Substitutions in an antibody Fv against a bacterial NifU domain protein

The target was a bacterial protein containing a NifU C-terminal domain, a fold associated with iron–sulfur cluster assembly. The binding site comprised two helical stretches and a short loop leading into the second.

Target sequence: MLVDTLTEKIEKALDEVRPFLANDGGDVSLVNIEGTTVEVQFHGACVGCKVSDFTLKGGIESTIKKYAPEIERVIAIEA

Starting Fv: VH: QVQLQESGPGLVKPSQTLSLTCSFSGFSASTGDYKLGWIRQPSGKGLEWLAYIDYDGVTEYNPSLKSRLTISKDTSKNQVSLKITSVTAADTAVYFCARRDPKGIEYWGQGTLVTVSS VL: DIQMTQSTSSLSASVGDRVTITCRASQRLATFVAWYQQKPGKAVKLLIYYATNLQSGVPSRFSGSGSGTDYTLTISSLQQEDFATYFCQQHASLPYTFGQGTKLEIK

Predicted structure:
């Protein structure tokens, strides 16, 4: 029986968020997993997309924890 | 333990400025990952977000109303205030104070009715 | 602006019924939907956050689901205290917008 790796679980979570980001030409990628912290990078981030960073990080965290409950925190890496 | 209480004028004449104050308790005005702000509900209509201010004083306004809105806070008094200039009958609503956390608006005041009438 | 549409403004139901309330976004949303309960004389209450998560202190008969543009609040077995108005909200993109509300009334 195949079980999703931690990376695969996190990518499934990010895929739930990507359609919302794409509304304004944005995207997100997984950069690193350090212990229980996931590092992501936003691409095509748009000042005019009207997305609050505070809400976006919280929502990505919530989504990742749904697939990988062992993750405690998500941080965004600047380009 | 978090509490929010609105105070407003009840009645305002058209073209005047509507001023609202929210007194809050149970959390620090100067720290935390939250925003304080205002939502209104015209009679028989839905909810409309107006403005937020965060702990650092950074403001956000509903773009459709931005030219008429000013949000401010007084951390020494644990108050957040909203002004709406040049009011019309369309500004008649119940006005709610709110604390918005990353997941949404967890804390709401009970609301205060403001009527704009000649 | 992202419009949130609750197509049903009023819904009649009986205690014990399974009730669903729907909300459609004008653009695809991910998890950035919240559901609220409003009763006269009471503070508005957050029920569901990030589309599917039950807020602490909210009975387990409440649930949220949906993805893309379609989101649903479900009450699995309606109780007397559940007669209220229910709103959805998207809170990730300015302006933060609400559905028009669905009033749930006693049949």
């Amino acid at each position: 029986m195949l079980v999703d790796t931690l990376t695969e679980k996190i990518e499934k979570a990010l895929d739930e968020v990507r359609p919302f980001l794409a509304n304004d030409g944005g995207d997100v990628s997984l950069v690193n997993i350090e212990g229980t912290t996931v590092e992501v990078q936003f691409h095509g981030a748009c000042v005019g997309c009207k997305v609050s960073d505070f809400t976006l990080k919280g929502g990505i965290e919530s989504t990742i924890k749904k697939y990988a409950p062992e993750i405690e925190r998500v941080i965004a890496i600047e380009a | 333990q978090v509490q929010l209480q609105e105070s407003g004028p009840g009645l305002v004449k058209p073209s005047q400025t509507l001023s609202l104050t929210c007194s809050f308790s149970g959390f620090s005005a100067s720290t935390g990952d939250y925003k304080l702000g205002w939502i209104r509900q015209p009679s028989g209509k839905g909810l409309e977000w107006l403005a937020y201010i965060d702990y650092d004083g950074v403001t956000e306004y509903n773009p459709s109303l931005k030219s008429r809105l000013t949000i401010s806070k007084d951390t020494s008094k644990n108050q957040v205030s909203l002004k709406i200039t040049s009011v019309t009958a369309a500004d008649t609503a119940v006005y709610f104070c709110a604390r918005r956390d990353p997941k949404g608006i967890e804390y709401w005041g009970q609301g205060t009715l403001v009527t704009v009438s000649s | 602006d992202i419009q949130m549409t609750q197509s049903t403004s009023s819904l009649s139901a009986s205690v014990g019924d399974r009730v669903t309330i729907t909300c459609r976004a004008s653009q695809r949303l991910a998890t950035f939907v919240a559901w609220y309960q409003q009763k006269p004389g009471k503070a508005v209450k957050l029920l569901i956050y990030y589309a599917t998560n039950l807020q602490s202190g909210v009975p387990s008969r409440f649930s949220g689901s949906g993805s893309g543009t379609d989101y649903t609040l479900t009450i699995s077995s309606l109780q007397q205290e559940d007669f209220a108005t229910y709103f959805c909200q998207q809170h990730a993109s300015l302006p933060y917008t609400f559905g028009q509300g669905t009033k749930l009334e006693i049949k």

All structures and outcomes were computed, and none was checked by experiment. Numbering is sequential along each chain, and binder residues are marked VH or VL. Each trial was compared with the template, the best design up to that point.

Trial 1. VL Leu94→Ser changed a CDR-L3 residue that lay against target Lys50 and shared a backbone hydrogen bond with it. The variant was predicted to bind worse. It could not be placed reliably on the target, so its contacts were unknown, but serine may have been too small to support the aliphatic part of the lysine.

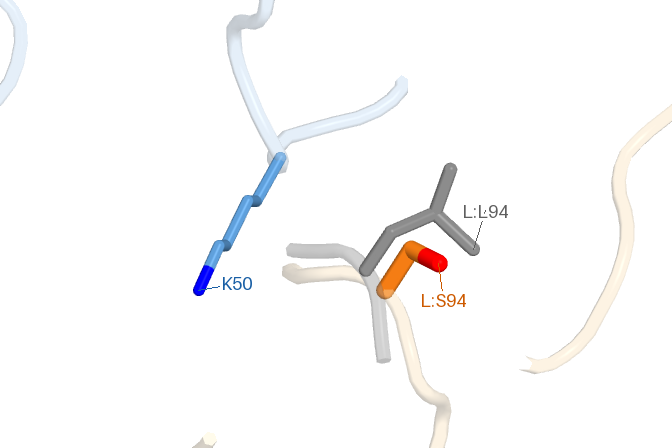
VL Leu94→Ser beside target Lys50, with the old side chain in gray, the new one in orange and the target in blue. Each close-up shows one of several predicted models, with close polar atoms joined by dashes; only those that persist from model to model count as bonds in the text.

Trial 2. VH Tyr34→Phe removed the hydroxyl from a CDR-H1 residue that grazed target Phe54. The substitution was predicted to be harmless but no improvement, and the template was retained. Phenylalanine made the same marginal contact, suggesting that the hydroxyl contributed little.

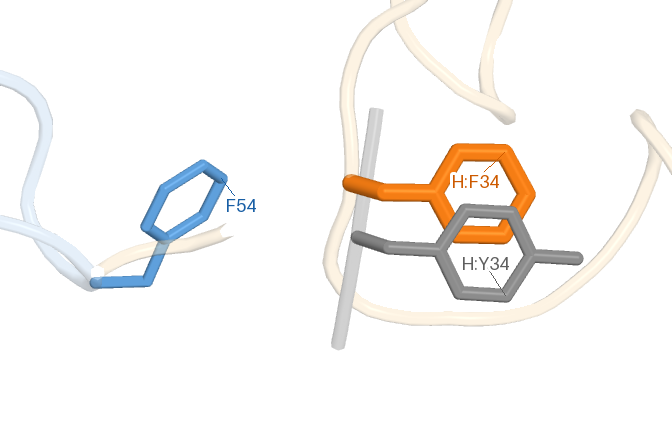
VH Tyr34→Phe beside target Phe54.

Trial 3. VL Thr31→Val exchanged a hydroxyl for a methyl group where CDR-L1 rested on target Gly59. This variant came out ahead in the prediction and became the template. Valine kept the contact, although neighboring VL Ala30 eased away from target Val17. A glycine leaves a shallow patch on a helix, which a fully nonpolar side chain probably covered more favorably.

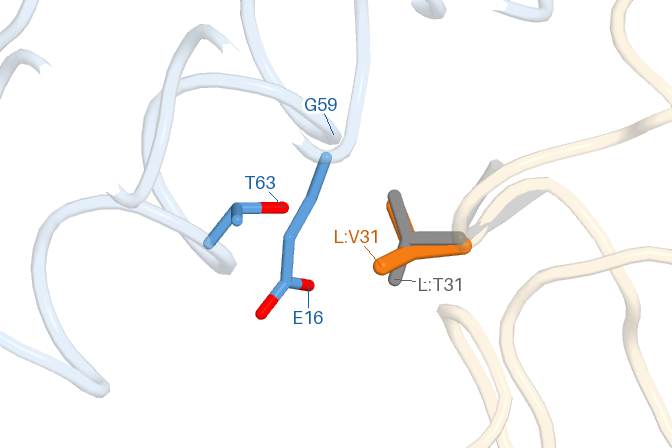
VL Thr31→Val with target Glu16, Gly59 and Thr63.

Trial 4. VH Arg100→Glu reversed the charge of a CDR-H3 residue that lay against target Phe54 and hydrogen-bonded to target Thr55. Weaker binding was predicted. Glutamate only brushed Thr55, which VL His91 now contacted, while VL Gln27 lost its bond to target Asn23 and VL Ser93 left target Phe20. The shorter acid presumably lacked arginine's reach and its ability to donate hydrogen bonds.

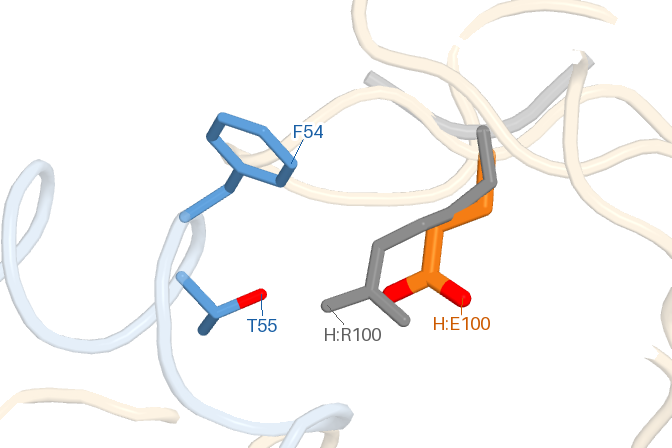
VH Arg100→Glu with target Phe54 and Thr55.

Trial 5. VL Phe32→Tyr added a hydroxyl to a CDR-L1 ring seated among target Phe20, Thr55, Leu56 and Gly59. The variant was predicted to bind far worse. Tyrosine kept those contacts and added hydrogen bonds to the backbone of target Leu56 and Ile60, so the contacts alone did not explain the result. Burying a polar group in this snug pocket may have cost more than the bonds returned.

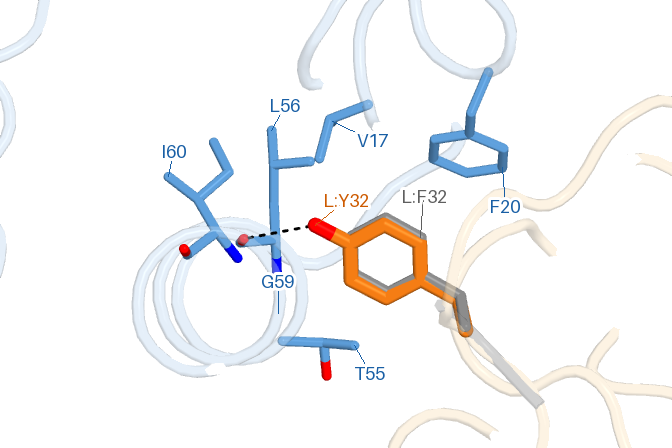
VL Phe32→Tyr among target Val17, Phe20, Thr55, Leu56, Gly59 and Ile60.

Trial 6. VL Ala30→Leu enlarged a CDR-L1 residue in light contact with target Glu16, Val17 and Phe20. It came out far behind in the prediction. No dependable model of the complex emerged, possibly because leucine needed more room than the facing helix allowed.

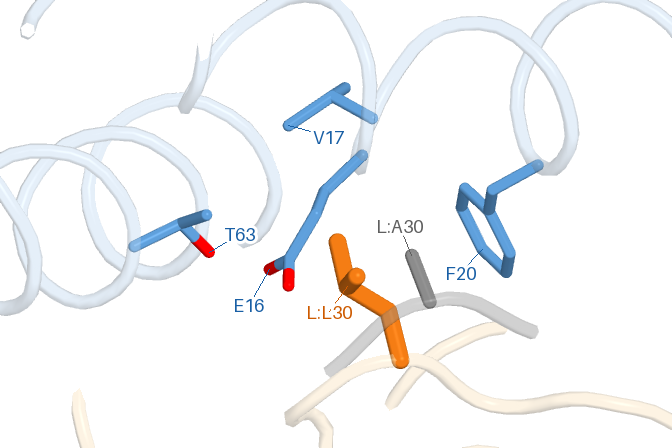
VL Ala30→Leu with target Glu16, Val17, Phe20 and Thr63.

Trial 7. VL Tyr96→Trp widened a CDR-L3 ring that skimmed target Lys50 and Ser52. The substitution was predicted to be very harmful. The binding geometry was left uncertain, but the larger indole may have crowded the target loop or the adjacent VH domain.

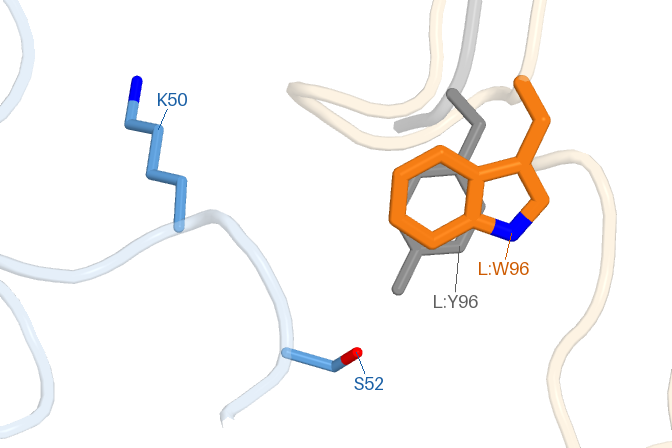
VL Tyr96→Trp with target Lys50 and Ser52.

Trial 8. VL Arg28→Lys altered a CDR-L1 residue that leaned on target Pro19 and hydrogen-bonded through its backbone to target Asn23. Predicted binding was essentially unchanged, and the template kept arginine. Lysine held the proline contact without the hydrogen bond, suggesting that either long, basic side chain could serve.

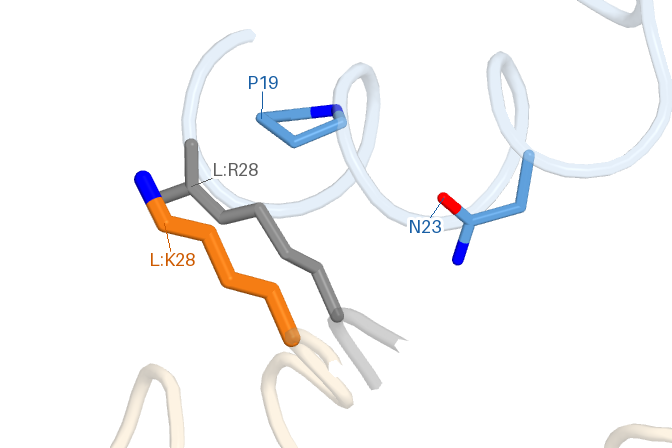
VL Arg28→Lys with target Pro19 and Asn23.

Trial 9. VL Ser93→Glu placed an acid at a CDR-L3 position that touched target Phe20. The variant was predicted to bind more weakly. Glutamate gave up that contact and sat near target Asp24, and VL Gln27 lost its hydrogen bond to target Asn23. Repulsion between the carboxylates was a likely cause.

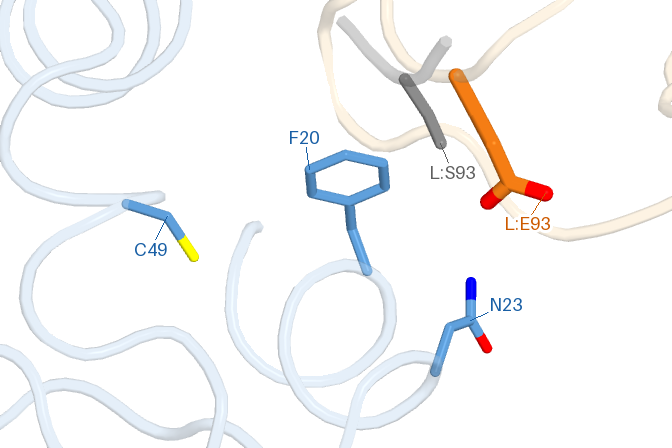
VL Ser93→Glu with target Phe20, Asn23 and Cys49.

Trial 10. VL Ser93→Asp put a shorter acid in place of the same serine beside target Phe20. The prediction placed it behind the template. Aspartate rested against target Lys50 instead but also lay near target Asp24, consistent with negative charge being unfavorable here at either length.

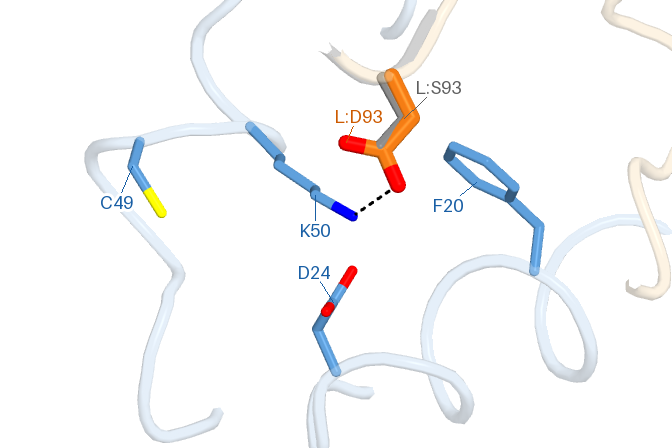
VL Ser93→Asp with target Phe20, Asp24, Cys49 and Lys50.

Trial 11. VH Lys35→Gln neutralized a CDR-H1 residue that contacted target Phe54 in the template and had hydrogen-bonded to target Ser52 in the starting design. The variant was predicted to bind more tightly and became the template, retaining VL Val31. Glutamine made no consistent target contact, so no new interaction accounted for the gain. Removing a partly buried charge may have lowered the cost of shedding water.

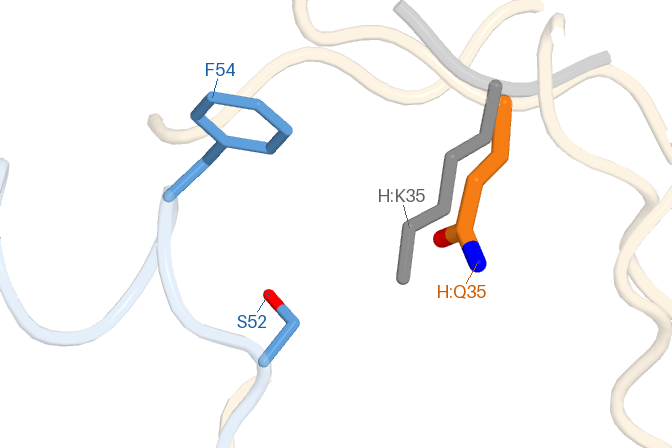
VH Lys35→Gln with target Ser52 and Phe54.

Trial 12. VL Ser93→Gly removed the side chain from the CDR-L3 position adjoining target Phe20. Much weaker binding was predicted. Glycine had no persistent contact with the target. Like both acids, it forfeited the Phe20 contact, and its flexibility may also have loosened the flanking backbone that bonded to the target loop.

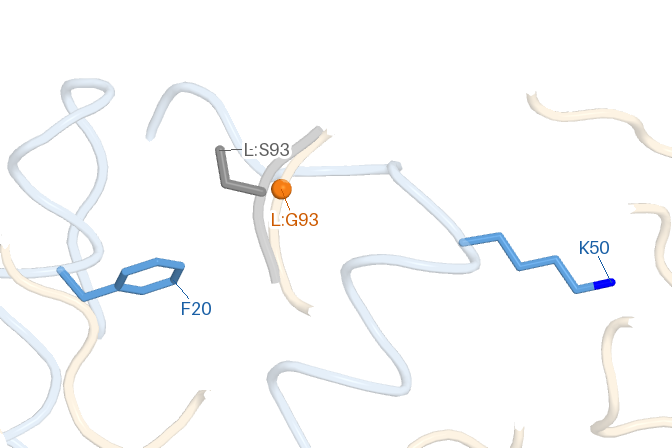
VL Ser93→Gly with target Phe20 and Lys50.

Trial 13. VL Tyr50→Trp replaced a CDR-L2 residue that covered target Gly58, Gly59 and Ser62 and hydrogen-bonded to the backbone of target Thr55 and Gly59. The substitution was predicted to be harmful. Tryptophan covered the same patch without those bonds, while VH Gln35 came against target Phe54. The tyrosine hydroxyl probably supplied an anchor that extra ring surface could not replace.

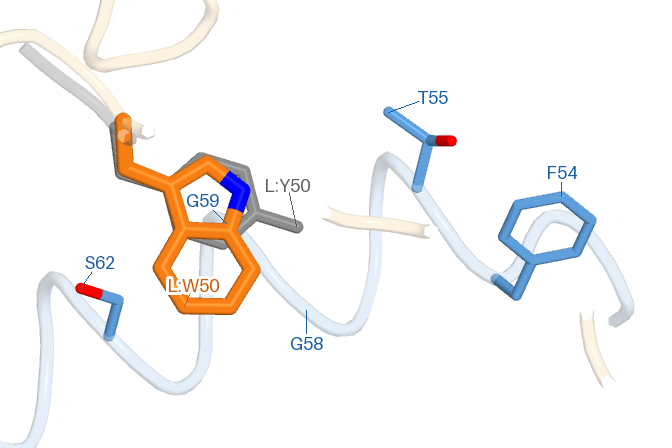
VL Tyr50→Trp with target Phe54, Thr55, Gly58, Gly59 and Ser62.

Trial 14. VL Phe32→Ile put a branched aliphatic side chain in place of the ring lying among target Phe20, Thr55, Leu56 and Gly59. This variant fell far behind in the prediction. Isoleucine reached only Thr55 and Leu56, and hydrogen bonds from VL Gln27 to target Asn23 and from VL Tyr50 to target Gly59 disappeared. A new salt bridge between VH Asp56 and target Lys50 did not compensate, nor did VL Ala30 settling against target Val17 and Phe20. Together with trial 5, this suggested that the pocket needed a flat, wholly nonpolar ring spanning both helices.

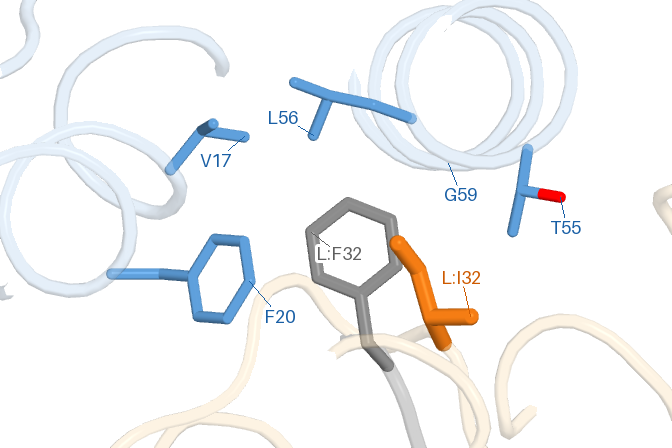
VL Phe32→Ile among target Val17, Phe20, Thr55, Leu56 and Gly59.

Trial 15. VH Pro102→Ile changed a CDR-H3 residue that sat against target Phe54. The variant was predicted to bind much worse. Its position on the target was too uncertain to assign contacts, but proline's constrained backbone may have been needed to hold the loop in shape.

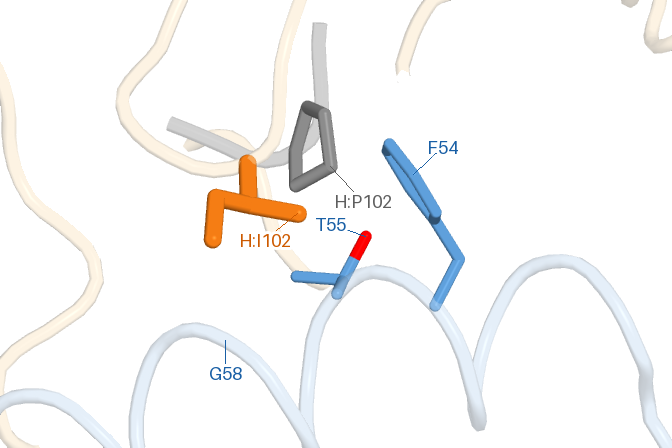
VH Pro102→Ile with target Phe54, Thr55 and Gly58.

Trial 16. VH Gly32→Ser added a small side chain at a CDR-H1 position with no stable target contact. The substitution was predicted to be helpful and entered the template. Serine itself only grazed target Phe54, but VH Gln35 and VH Arg100 gained contact with that ring as VH Asp33 withdrew, and VH Arg100 formed a hydrogen bond to target Ser52. The benefit was probably indirect, with a less flexible loop positioning its neighbors.

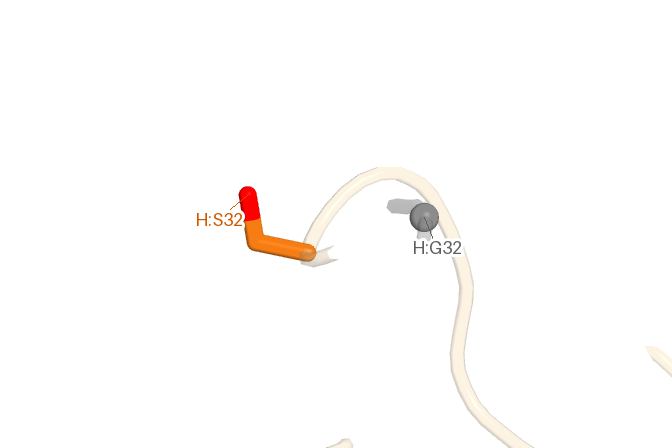
VH Gly32→Ser, with no target residue near enough to be drawn.

The best design combined VL Thr31→Val, VH Lys35→Gln and VH Gly32→Ser, and it was predicted to bind far better than the starting Fv.

Final Fv: VH: QVQLQESGPGLVKPSQTLSLTCSFSGFSASTSDYQLGWIRQPSGKGLEWLAYIDYDGVTEYNPSLKSRLTISKDTSKNQVSLKITSVTAADTAVYFCARRDPKGIEYWGQGTLVTVSS VL: DIQMTQSTSSLSASVGDRVTITCRASQRLAVFVAWYQQKPGKAVKLLIYYATNLQSGVPSRFSGSGSGTDYTLTISSLQQEDFATYFCQQHASLPYTFGQGTKLEIK

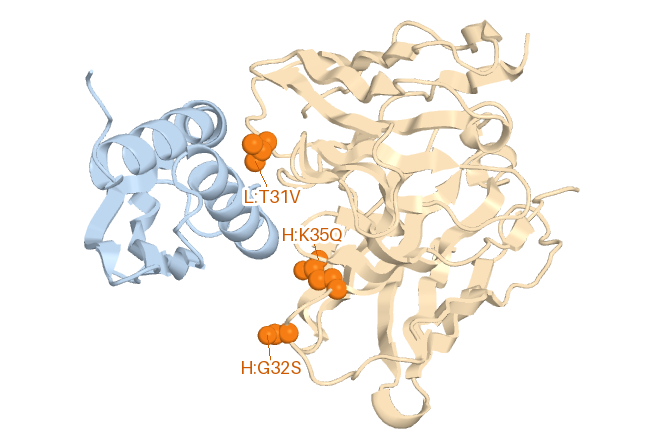
The final complex, with the target in pale blue, the binder in pale orange and the side chains that differ from the start as orange spheres.

Against the target's helices, the predictions favored closely fitted VL side chains: phenylalanine at VL 32 between target Phe20 and Leu56, nonpolar valine at VL 31 over target Gly59, and tyrosine at VL 50 to bond with the exposed backbone. Along the target loop, they favored serine at VL 93 and leucine at VL 94, in a segment whose backbone paired with target Lys50 and Ser52. Around target Phe54 and Thr55, they favored arginine at VH 100 and proline at VH 102, supported by neutral glutamine at VH 35 and serine at VH 32.

Conservative substitutions were tolerated at VH 34 and VL 28. The predictions disfavored acids at VL 93 or VH 100, glycine at VL 93, added bulk at VL 30, VL 50 or VL 96, and either a hydroxyl or loss of the ring at VL 32.